Client: My target is barstar, the bacterial inhibitor of the ribonuclease barnase. Its site is mostly helical, mixing charged and hydrophobic side chains.

The target sequence is: MSATEAVVVMDGTRLVGHDKFHDSFAETFGFPDFYGRNMDAWIDCMSCLDDPDAGMSKLTIEPGKALTVRINNYLHFKDAAPQQWVDLMECAAFVNWRRTEKGRGAVLALAFYD

My starting antibody Fv is: VH: QVQLQESGPGLVKPSETLSLTCTVSGFSVEYNGWHWVRQAPGKGLEWLGVIYAGEGPTYNTPFTSRLTISVDTSKNQFSLKLSSVTAADTAVYYCARSRILALDHWGQGTLVTVSS VL: EIVLTQSPDFQSVTPKEKVTITCRASQSVDSYLHWYQQKPDQSPKLLIKHVSVLVSGIPSRFSGSGSGTDFTLTINSLEAEDAATYYCQQFFKYIATFGQGTKLEIK

Modelled complex:
Amino acid sequence: MSATEAVVVMDGTRLVGHDKFHDSFAETFGFPDFYGRNMDAWIDCMSCLDDPDAGMSKLTIEPGKALTVRINNYLHFKDAAPQQWVDLMECAAFVNWRRTEKGRGAVLALAFYD
Amino acid sequence: QVQLQESGPGLVKPSETLSLTCTVSGFSVEYNGWHWVRQAPGKGLEWLGVIYAGEGPTYNTPFTSRLTISVDTSKNQFSLKLSSVTAADTAVYYCARSRILALDHWGQGTLVTVSS
Amino acid sequence: EIVLTQSPDFQSVTPKEKVTITCRASQSVDSYLHWYQQKPDQSPKLLIKHVSVLVSGIPSRFSGSGSGTDFTLTINSLEAEDAATYYCQQFFKYIATFGQGTKLEIK
């Protein structure tokens, strides 16, 4: 994958509800068949974005780079699923925090477009 | 504003099944992990298991043959059944929610006594 | 199974003193190590999550540190209300365990 734009675009209207959220991320990132479909499993998969040998995501980035997940229609998602919104933000922050604790750079950024 | 409350019989006869329900308000059980933890009188905390809606439960190893945890998203509840109980199962039973694997909200606990 | 061993089991402490409680894991738990406070006849309360992150509303005299297998809870200036039993808990790889607990009493 070219590193000119490490950006993935997702539609916030398709993230509302447990199944839609996990289907959308699993399809977009190519999570493995054993994906647990919960936010703890999501953290495990997203923490490996710079490690293609881990087999946790088909979509990967170069070590030392970060992937931006841009969420269009974010207000719809936030308003319709406020707890999922908070979970997404906190889990994305946790992914990066673990890496920072180990002296590594962040791997994931969120951007919100309406 | 998330609240969890355990309910069920406080007295269970040996060899019978202990059955508890946790009712959740202010948050949907569809999300996050939902746990059972118990504490025998004067003893420490013992984790029993967790369930995520849409998945099967995970049990602490000693309980895999006797424990059933289930979730009912329509009632916003999750439940525990522990079969073939003995006096060793007398404990306060807590339900709890996890967020990023930490148990951040707990019910008030309910004492279950196993006695003939 | 990952066994957590706390030290000490019991400690009688003077107000205003610094208190240190340790938790040792039988194998690495990464950053999935948490601390709970339980007062008599109450439910446990989460104090510190992920080794060192203080939960909102918990006094800043509480802190956590450590990595891998060795973890520490510190109360920098003990107050009378801190008399309680403290538990460490790991939740690495979907099976959780608790330490045996450390009871603090005020002298």

Consultant: Every structure and outcome here is a prediction from modelled antibody–target complexes, not a measurement. Numbering is sequential along each chain, and antibody residues are marked heavy or light.

Client: What do heavy p.Ile100Leu and p.Leu101Ile do in CDR-H3?

Consultant: Predicted affinity decreases sharply. In the parent sequence, the best design so far, heavy Ile100 nestles against target Ile43, Glu90, Cys91 and Phe94, while heavy Leu101 meets target Asp40. The candidate cannot be placed reliably. Both mutations preserve hydrophobicity, so shape may matter.

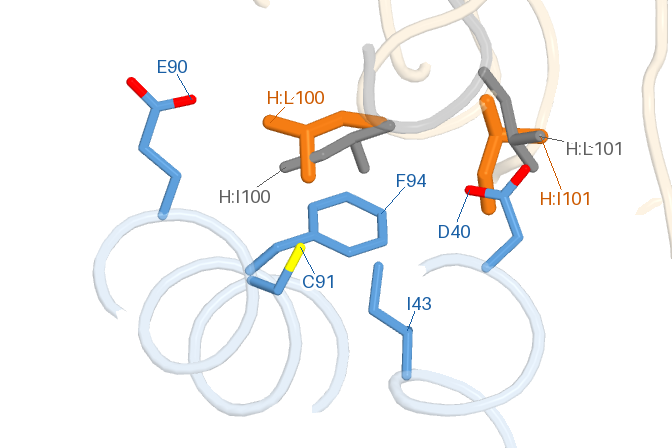
Heavy p.Ile100Leu and p.Leu101Ile, with old side chains gray, new ones orange, and target Asp40, Ile43, Glu90, Cys91 and Phe94 blue. The close-ups each come from a single predicted structure, whose polar contacts are dashed; the discussion ignores those that don't recur across predictions.

Client: And heavy p.Tyr31Asn with light p.Tyr32Phe?

Consultant: This candidate is far less likely to bind, by the model. Heavy Tyr31 contacts target Gln84; light Tyr32 rests on target Phe94 and hydrogen-bonds to target Arg98. Losing the light-chain hydroxyl may contribute, but no dependable complex emerges to show it.

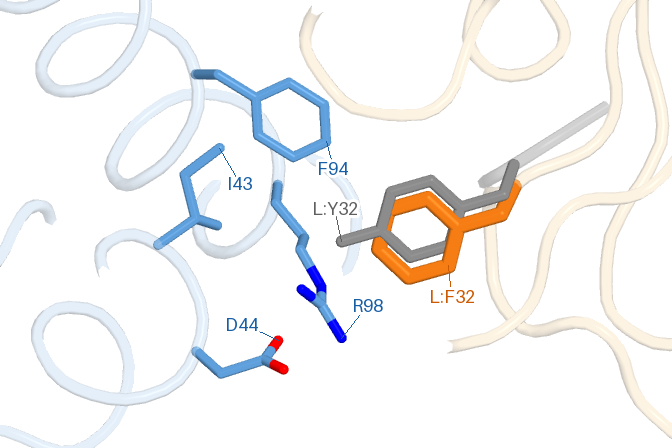
Light p.Tyr32Phe beside target Phe94 and Arg98.

Client: What about heavy p.Leu101Arg alone?

Consultant: The modelled interface improves greatly. Arginine keeps the contact with target Asp40 and adds a salt bridge to target Asp44, suggesting that a long, positive side chain suits this acidic patch. Light Ser31 also gains contact with target Arg98. This becomes the parent sequence.

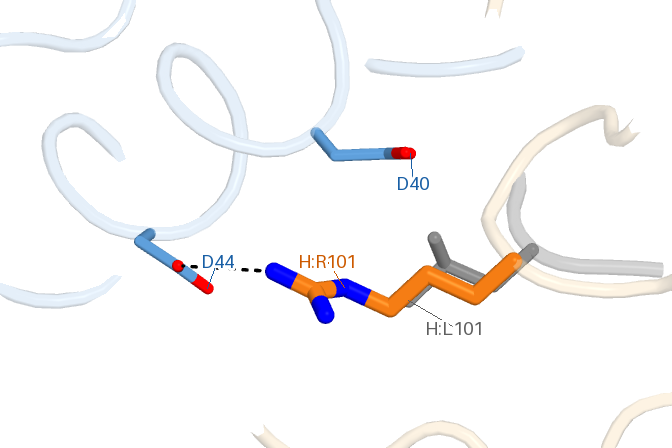
Heavy p.Leu101Arg beside target Asp40 and Asp44.

Client: How do heavy p.Arg99Ser and light p.Ser31Thr compare?

Consultant: Predicted affinity holds about level, so the parent sequence stays. Heavy position 99 loses salt bridges to target Asp87 and Glu90, while light position 31 shifts from target Arg98 to Trp97. Either those bridges contribute little or the threonine compensates.

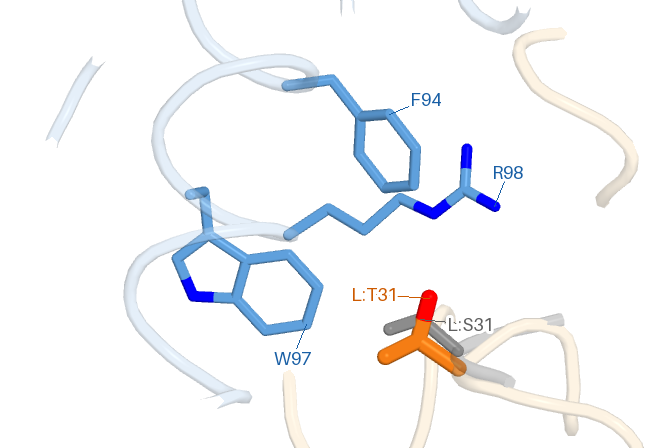
Light p.Ser31Thr near target Phe94, Trp97 and Arg98.

Client: What about light p.Ser31Asp and p.Tyr32Arg in CDR-L1?

Consultant: The modelled interface deteriorates severely. Light Asp31 and Asp30 gain salt bridges to target Arg98, and light Arg32 gains one to target Asp44. However, the tyrosine's packing and hydrogen bond disappear, and its replacement puts positive charge beside target Arg98. Those costs probably outweigh the bridges.

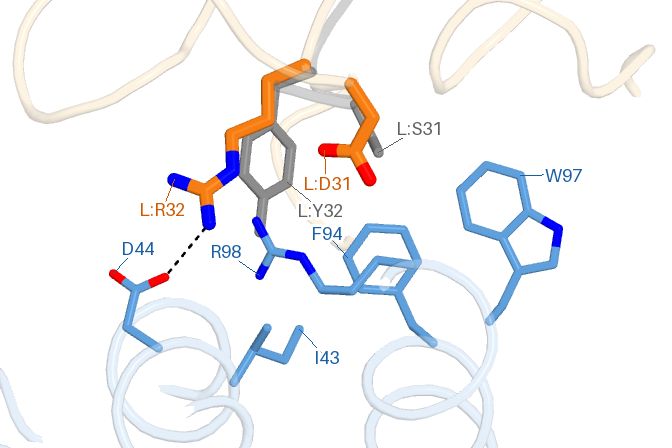
Light p.Ser31Asp and p.Tyr32Arg with target Asp44, Phe94 and Arg98.

Client: And light p.Tyr32Gln with light p.His50Asn?

Consultant: Predicted affinity decreases steeply. Light Asn50 retains the histidine's contacts with target Phe94 and Trp97, but light Gln32 only grazes target Phe94 and Arg98. That arginine also loses light Ser31, pairs with light Asp30 and lies near the like-charged heavy Arg101. Lost aromatic packing is a plausible cause, though not isolated.

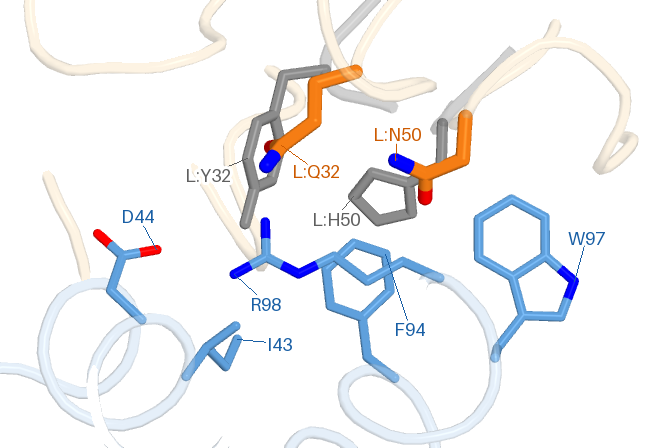
Light p.Tyr32Gln and p.His50Asn with target Phe94, Trp97 and Arg98.

Client: What does heavy p.Ile100Val do?

Consultant: By the model, binding becomes much less likely. Valine, one carbon smaller, still reaches target Ile43 and Phe94 but loses Glu90 and Cys91. In this parent sequence, isoleucine seems to fill the space better.

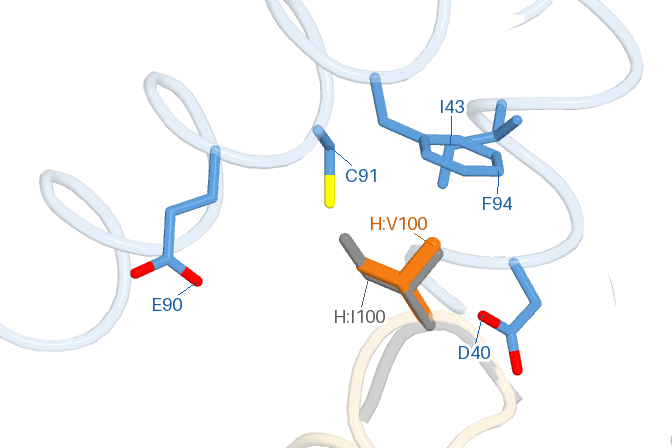
Heavy p.Ile100Val among target Ile43, Glu90, Cys91 and Phe94.

Client: And heavy p.Ala53Ser in CDR-H2?

Consultant: The modelled interface is essentially unchanged, and the mutation is not kept. Either residue merely brushes target His18, so the added hydroxyl apparently has little to do.

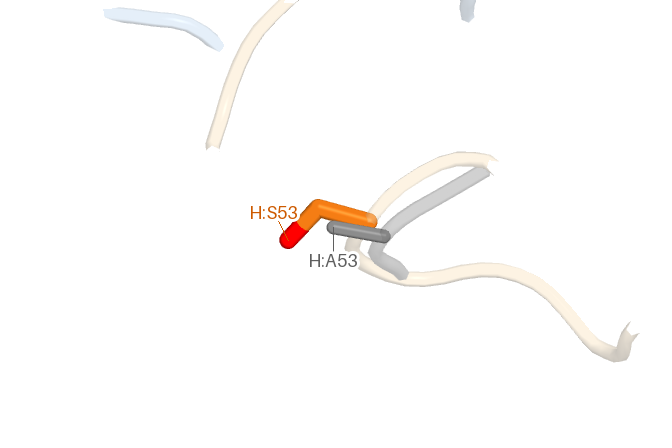
Heavy p.Ala53Ser, with no target residue close enough to draw.

Client: How about heavy p.Glu55Leu with heavy p.Ile100Pro?

Consultant: Predicted affinity decreases greatly, and the candidate's placement is uncertain. Heavy Glu55 normally touches target Gly36 and hydrogen-bonds to target Asn38. Leucine's side chain cannot form that bond, and proline may distort CDR-H3 where isoleucine packs.

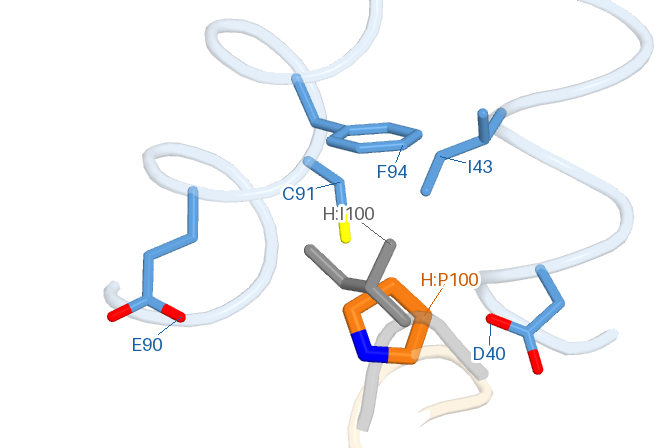
Heavy p.Ile100Pro laid onto the parent sequence's pose, near target Ile43, Cys91 and Phe94.

Client: What about heavy p.Thr58Asp and p.Arg101Leu?

Consultant: The model makes this candidate far less likely to bind and finds no trustworthy pose. Heavy Thr58 has no stable target contact to lose, whereas leucine forfeits the bridge to target Asp44. That probably hurts, though the starting design docks with the same leucine, so the aspartate may matter too.

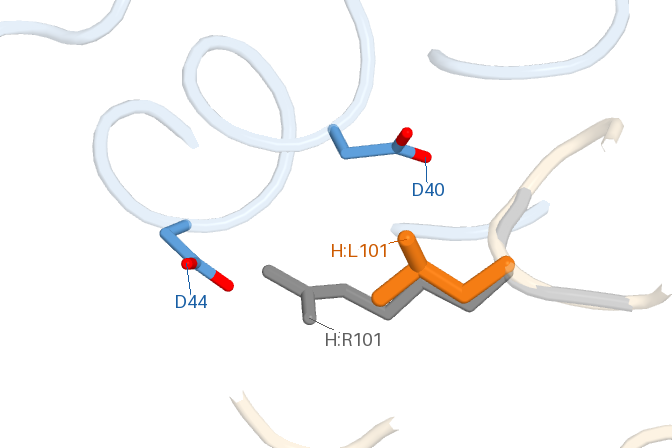
Heavy p.Arg101Leu beside target Asp40 and Asp44.

Client: And heavy p.Tyr52Arg with heavy p.Arg101Gln?

Consultant: The modelled interface deteriorates badly. Heavy position 52 stays against target Asn38 and trades its hydrogen bond to target Asp40 for a salt bridge. Heavy Gln101 touches that aspartate but lacks the bridge to target Asp44. Packing on target Gly36 and Arg98 also diminishes. Relocating the positive charge seems a poor substitute.

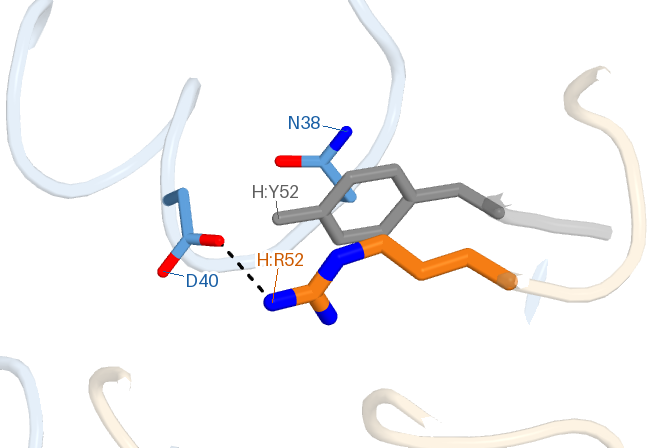
Heavy p.Tyr52Arg beside target Asn38 and Asp40.

Client: What happens with light p.Ser31Val and p.Ser52Lys?

Consultant: Predicted affinity increases, and both mutations enter the parent sequence. Light Val31 extends the serine's contact with target Arg98 to Phe94 and Trp97. Light position 52, which only skims target Trp97 as serine, now bridges to target Glu101. Target Arg98 gains a bridge from light Asp30 but loses its hydrogen bond to light Tyr32. Hydrophobic packing and charge pairing may both help.

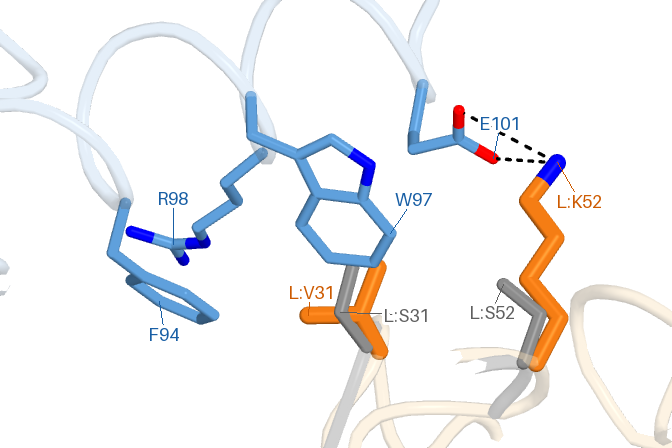
Light p.Ser31Val and p.Ser52Lys with target Phe94, Trp97, Arg98 and Glu101.

Client: And heavy p.Phe27His in CDR-H1?

Consultant: Binding is about equally likely, by the model, so phenylalanine stays. Either ring lies against target Gln83, and a new backbone hydrogen bond between heavy Ser28 and that glutamine brings no evident gain.

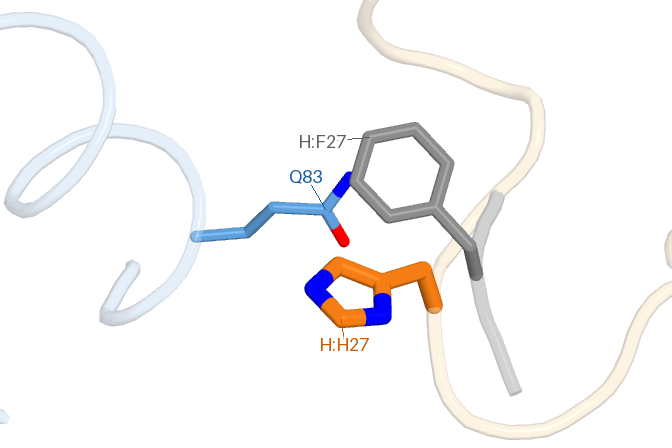
Heavy p.Phe27His beside target Gln83.

Client: How about heavy p.Tyr31Ile with heavy p.Ile100Gln?

Consultant: Predicted affinity hardly moves, and neither is kept. Heavy position 31 shifts from target His18 and Gln84 to Gln83, Gln84 and Asp87. Heavy Gln100 keeps target Phe94 but loses Ile43 and Cys91. Heavy Arg99 loses target Asp87, and light Val31 loses target Phe94. New backbone hydrogen bonds may compensate, linking heavy Gly26 and Ser28 to target Gln83, and heavy Ala53 to target His18.

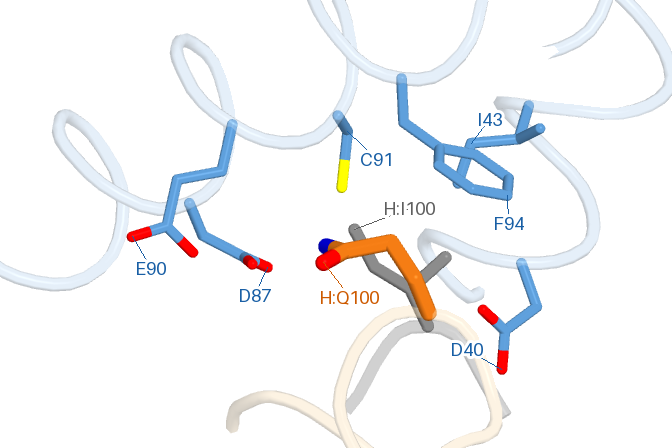
Heavy p.Ile100Gln among target Ile43, Cys91 and Phe94.

Client: What about heavy p.Arg99Thr with light p.Tyr32Trp?

Consultant: The modelled interface deteriorates. Threonine gives up the bridges to target Asp87 and Glu90. Tryptophan keeps target Phe94 and adds Arg98, but light Val31 loses that phenylalanine. Since serine at heavy position 99 is tolerated in another pairing, the bulkier ring may share responsibility.

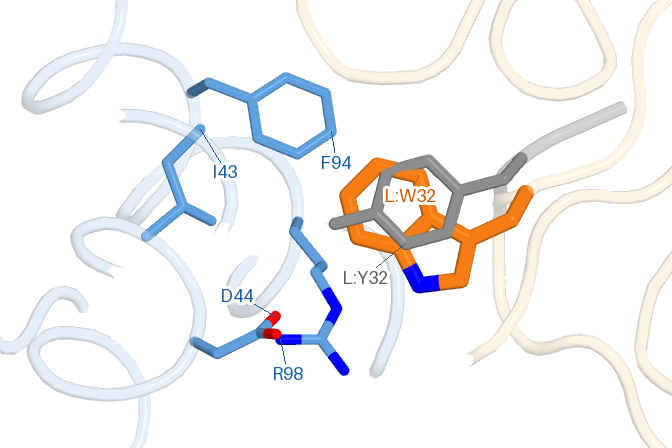
Light p.Tyr32Trp near target Phe94 and Arg98.

Client: And heavy p.Tyr31Asn with light p.Val31Lys?

Consultant: Predicted affinity decreases. The asparagine loses target Gln84 and scarcely reaches His18. The lysine keeps target Arg98 and bridges to Glu101, but abandons Phe94 and Trp97. The new charge pair apparently cannot repay the lost packing.

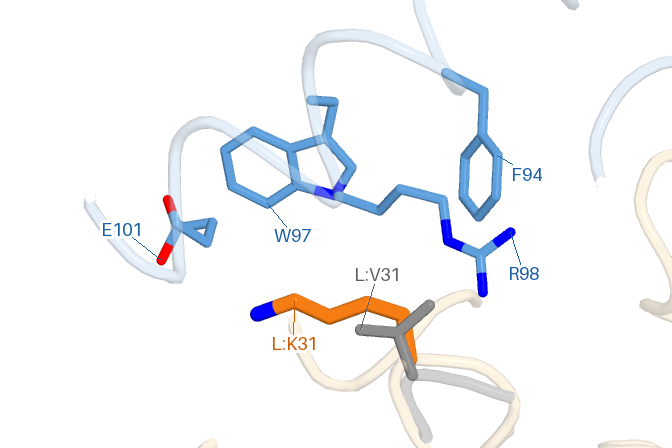
Light p.Val31Lys with target Phe94, Trp97, Arg98 and Glu101.

Client: What do heavy p.Asn32Tyr and p.Arg99Lys do?

Consultant: This candidate is more likely to bind, by the model, and becomes the parent sequence. Where asparagine hardly reaches target Asp87, tyrosine packs against it and hydrogen-bonds to it and target Gln83. Lysine keeps only the bridge to target Glu90, and heavy Tyr31 gains a hydrogen bond to target His18's backbone. The new tyrosine's reach may help, but neither mutation is tested alone.

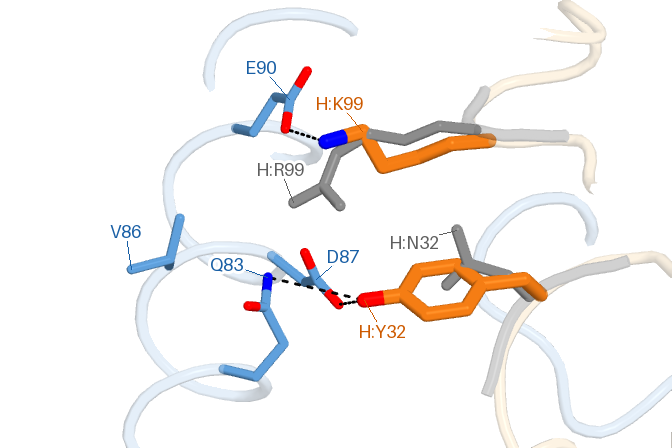
Heavy p.Asn32Tyr and p.Arg99Lys with target Gln83, Asp87 and Glu90.

Client: Which design is best overall?

Consultant: The one combining heavy p.Asn32Tyr, p.Arg99Lys and p.Leu101Arg with light p.Ser31Val and p.Ser52Lys. Its interface is confidently modelled, and its predicted affinity is far above the start's.

Its sequence is: VH: QVQLQESGPGLVKPSETLSLTCTVSGFSVEYYGWHWVRQAPGKGLEWLGVIYAGEGPTYNTPFTSRLTISVDTSKNQFSLKLSSVTAADTAVYYCARSKIRALDHWGQGTLVTVSS VL: EIVLTQSPDFQSVTPKEKVTITCRASQSVDVYLHWYQQKPDQSPKLLIKHVKVLVSGIPSRFSGSGSGTDFTLTINSLEAEDAATYYCQQFFKYIATFGQGTKLEIK

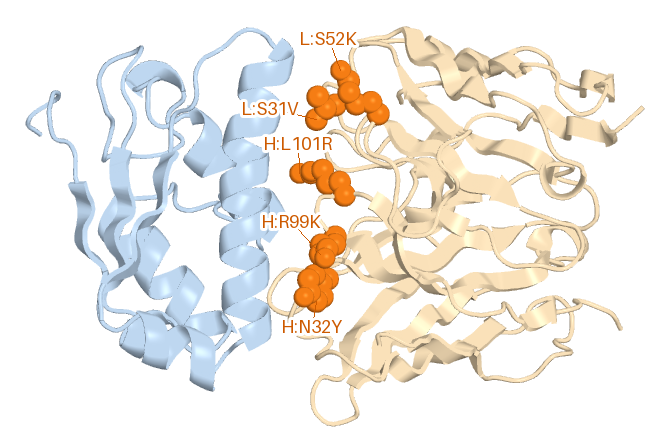
The final complex, with target pale blue, binder pale orange and side chains differing from the start as orange spheres.

Client: So what does barstar want from a binder?

Consultant: The predictions most clearly favor arginine at heavy 101, facing target Asp40 and Asp44, and isoleucine at heavy 100, against target Ile43, Cys91 and Phe94. Paired mutations suggest light Tyr32 and a compact hydrophobe at light 31 around target Phe94, Trp97 and Arg98, with light Lys52 beside target Glu101. They also support tyrosines at heavy 31, 32 and 52, which combine packing with hydrogen bonds to polar partners. Heavy 99 seems more flexible.

The predictions disfavor valine at heavy 100, removing the charge at heavy 101, and replacing light Tyr32. Extra salt bridges appear a poor trade when they cost packing against the target's aromatic residues.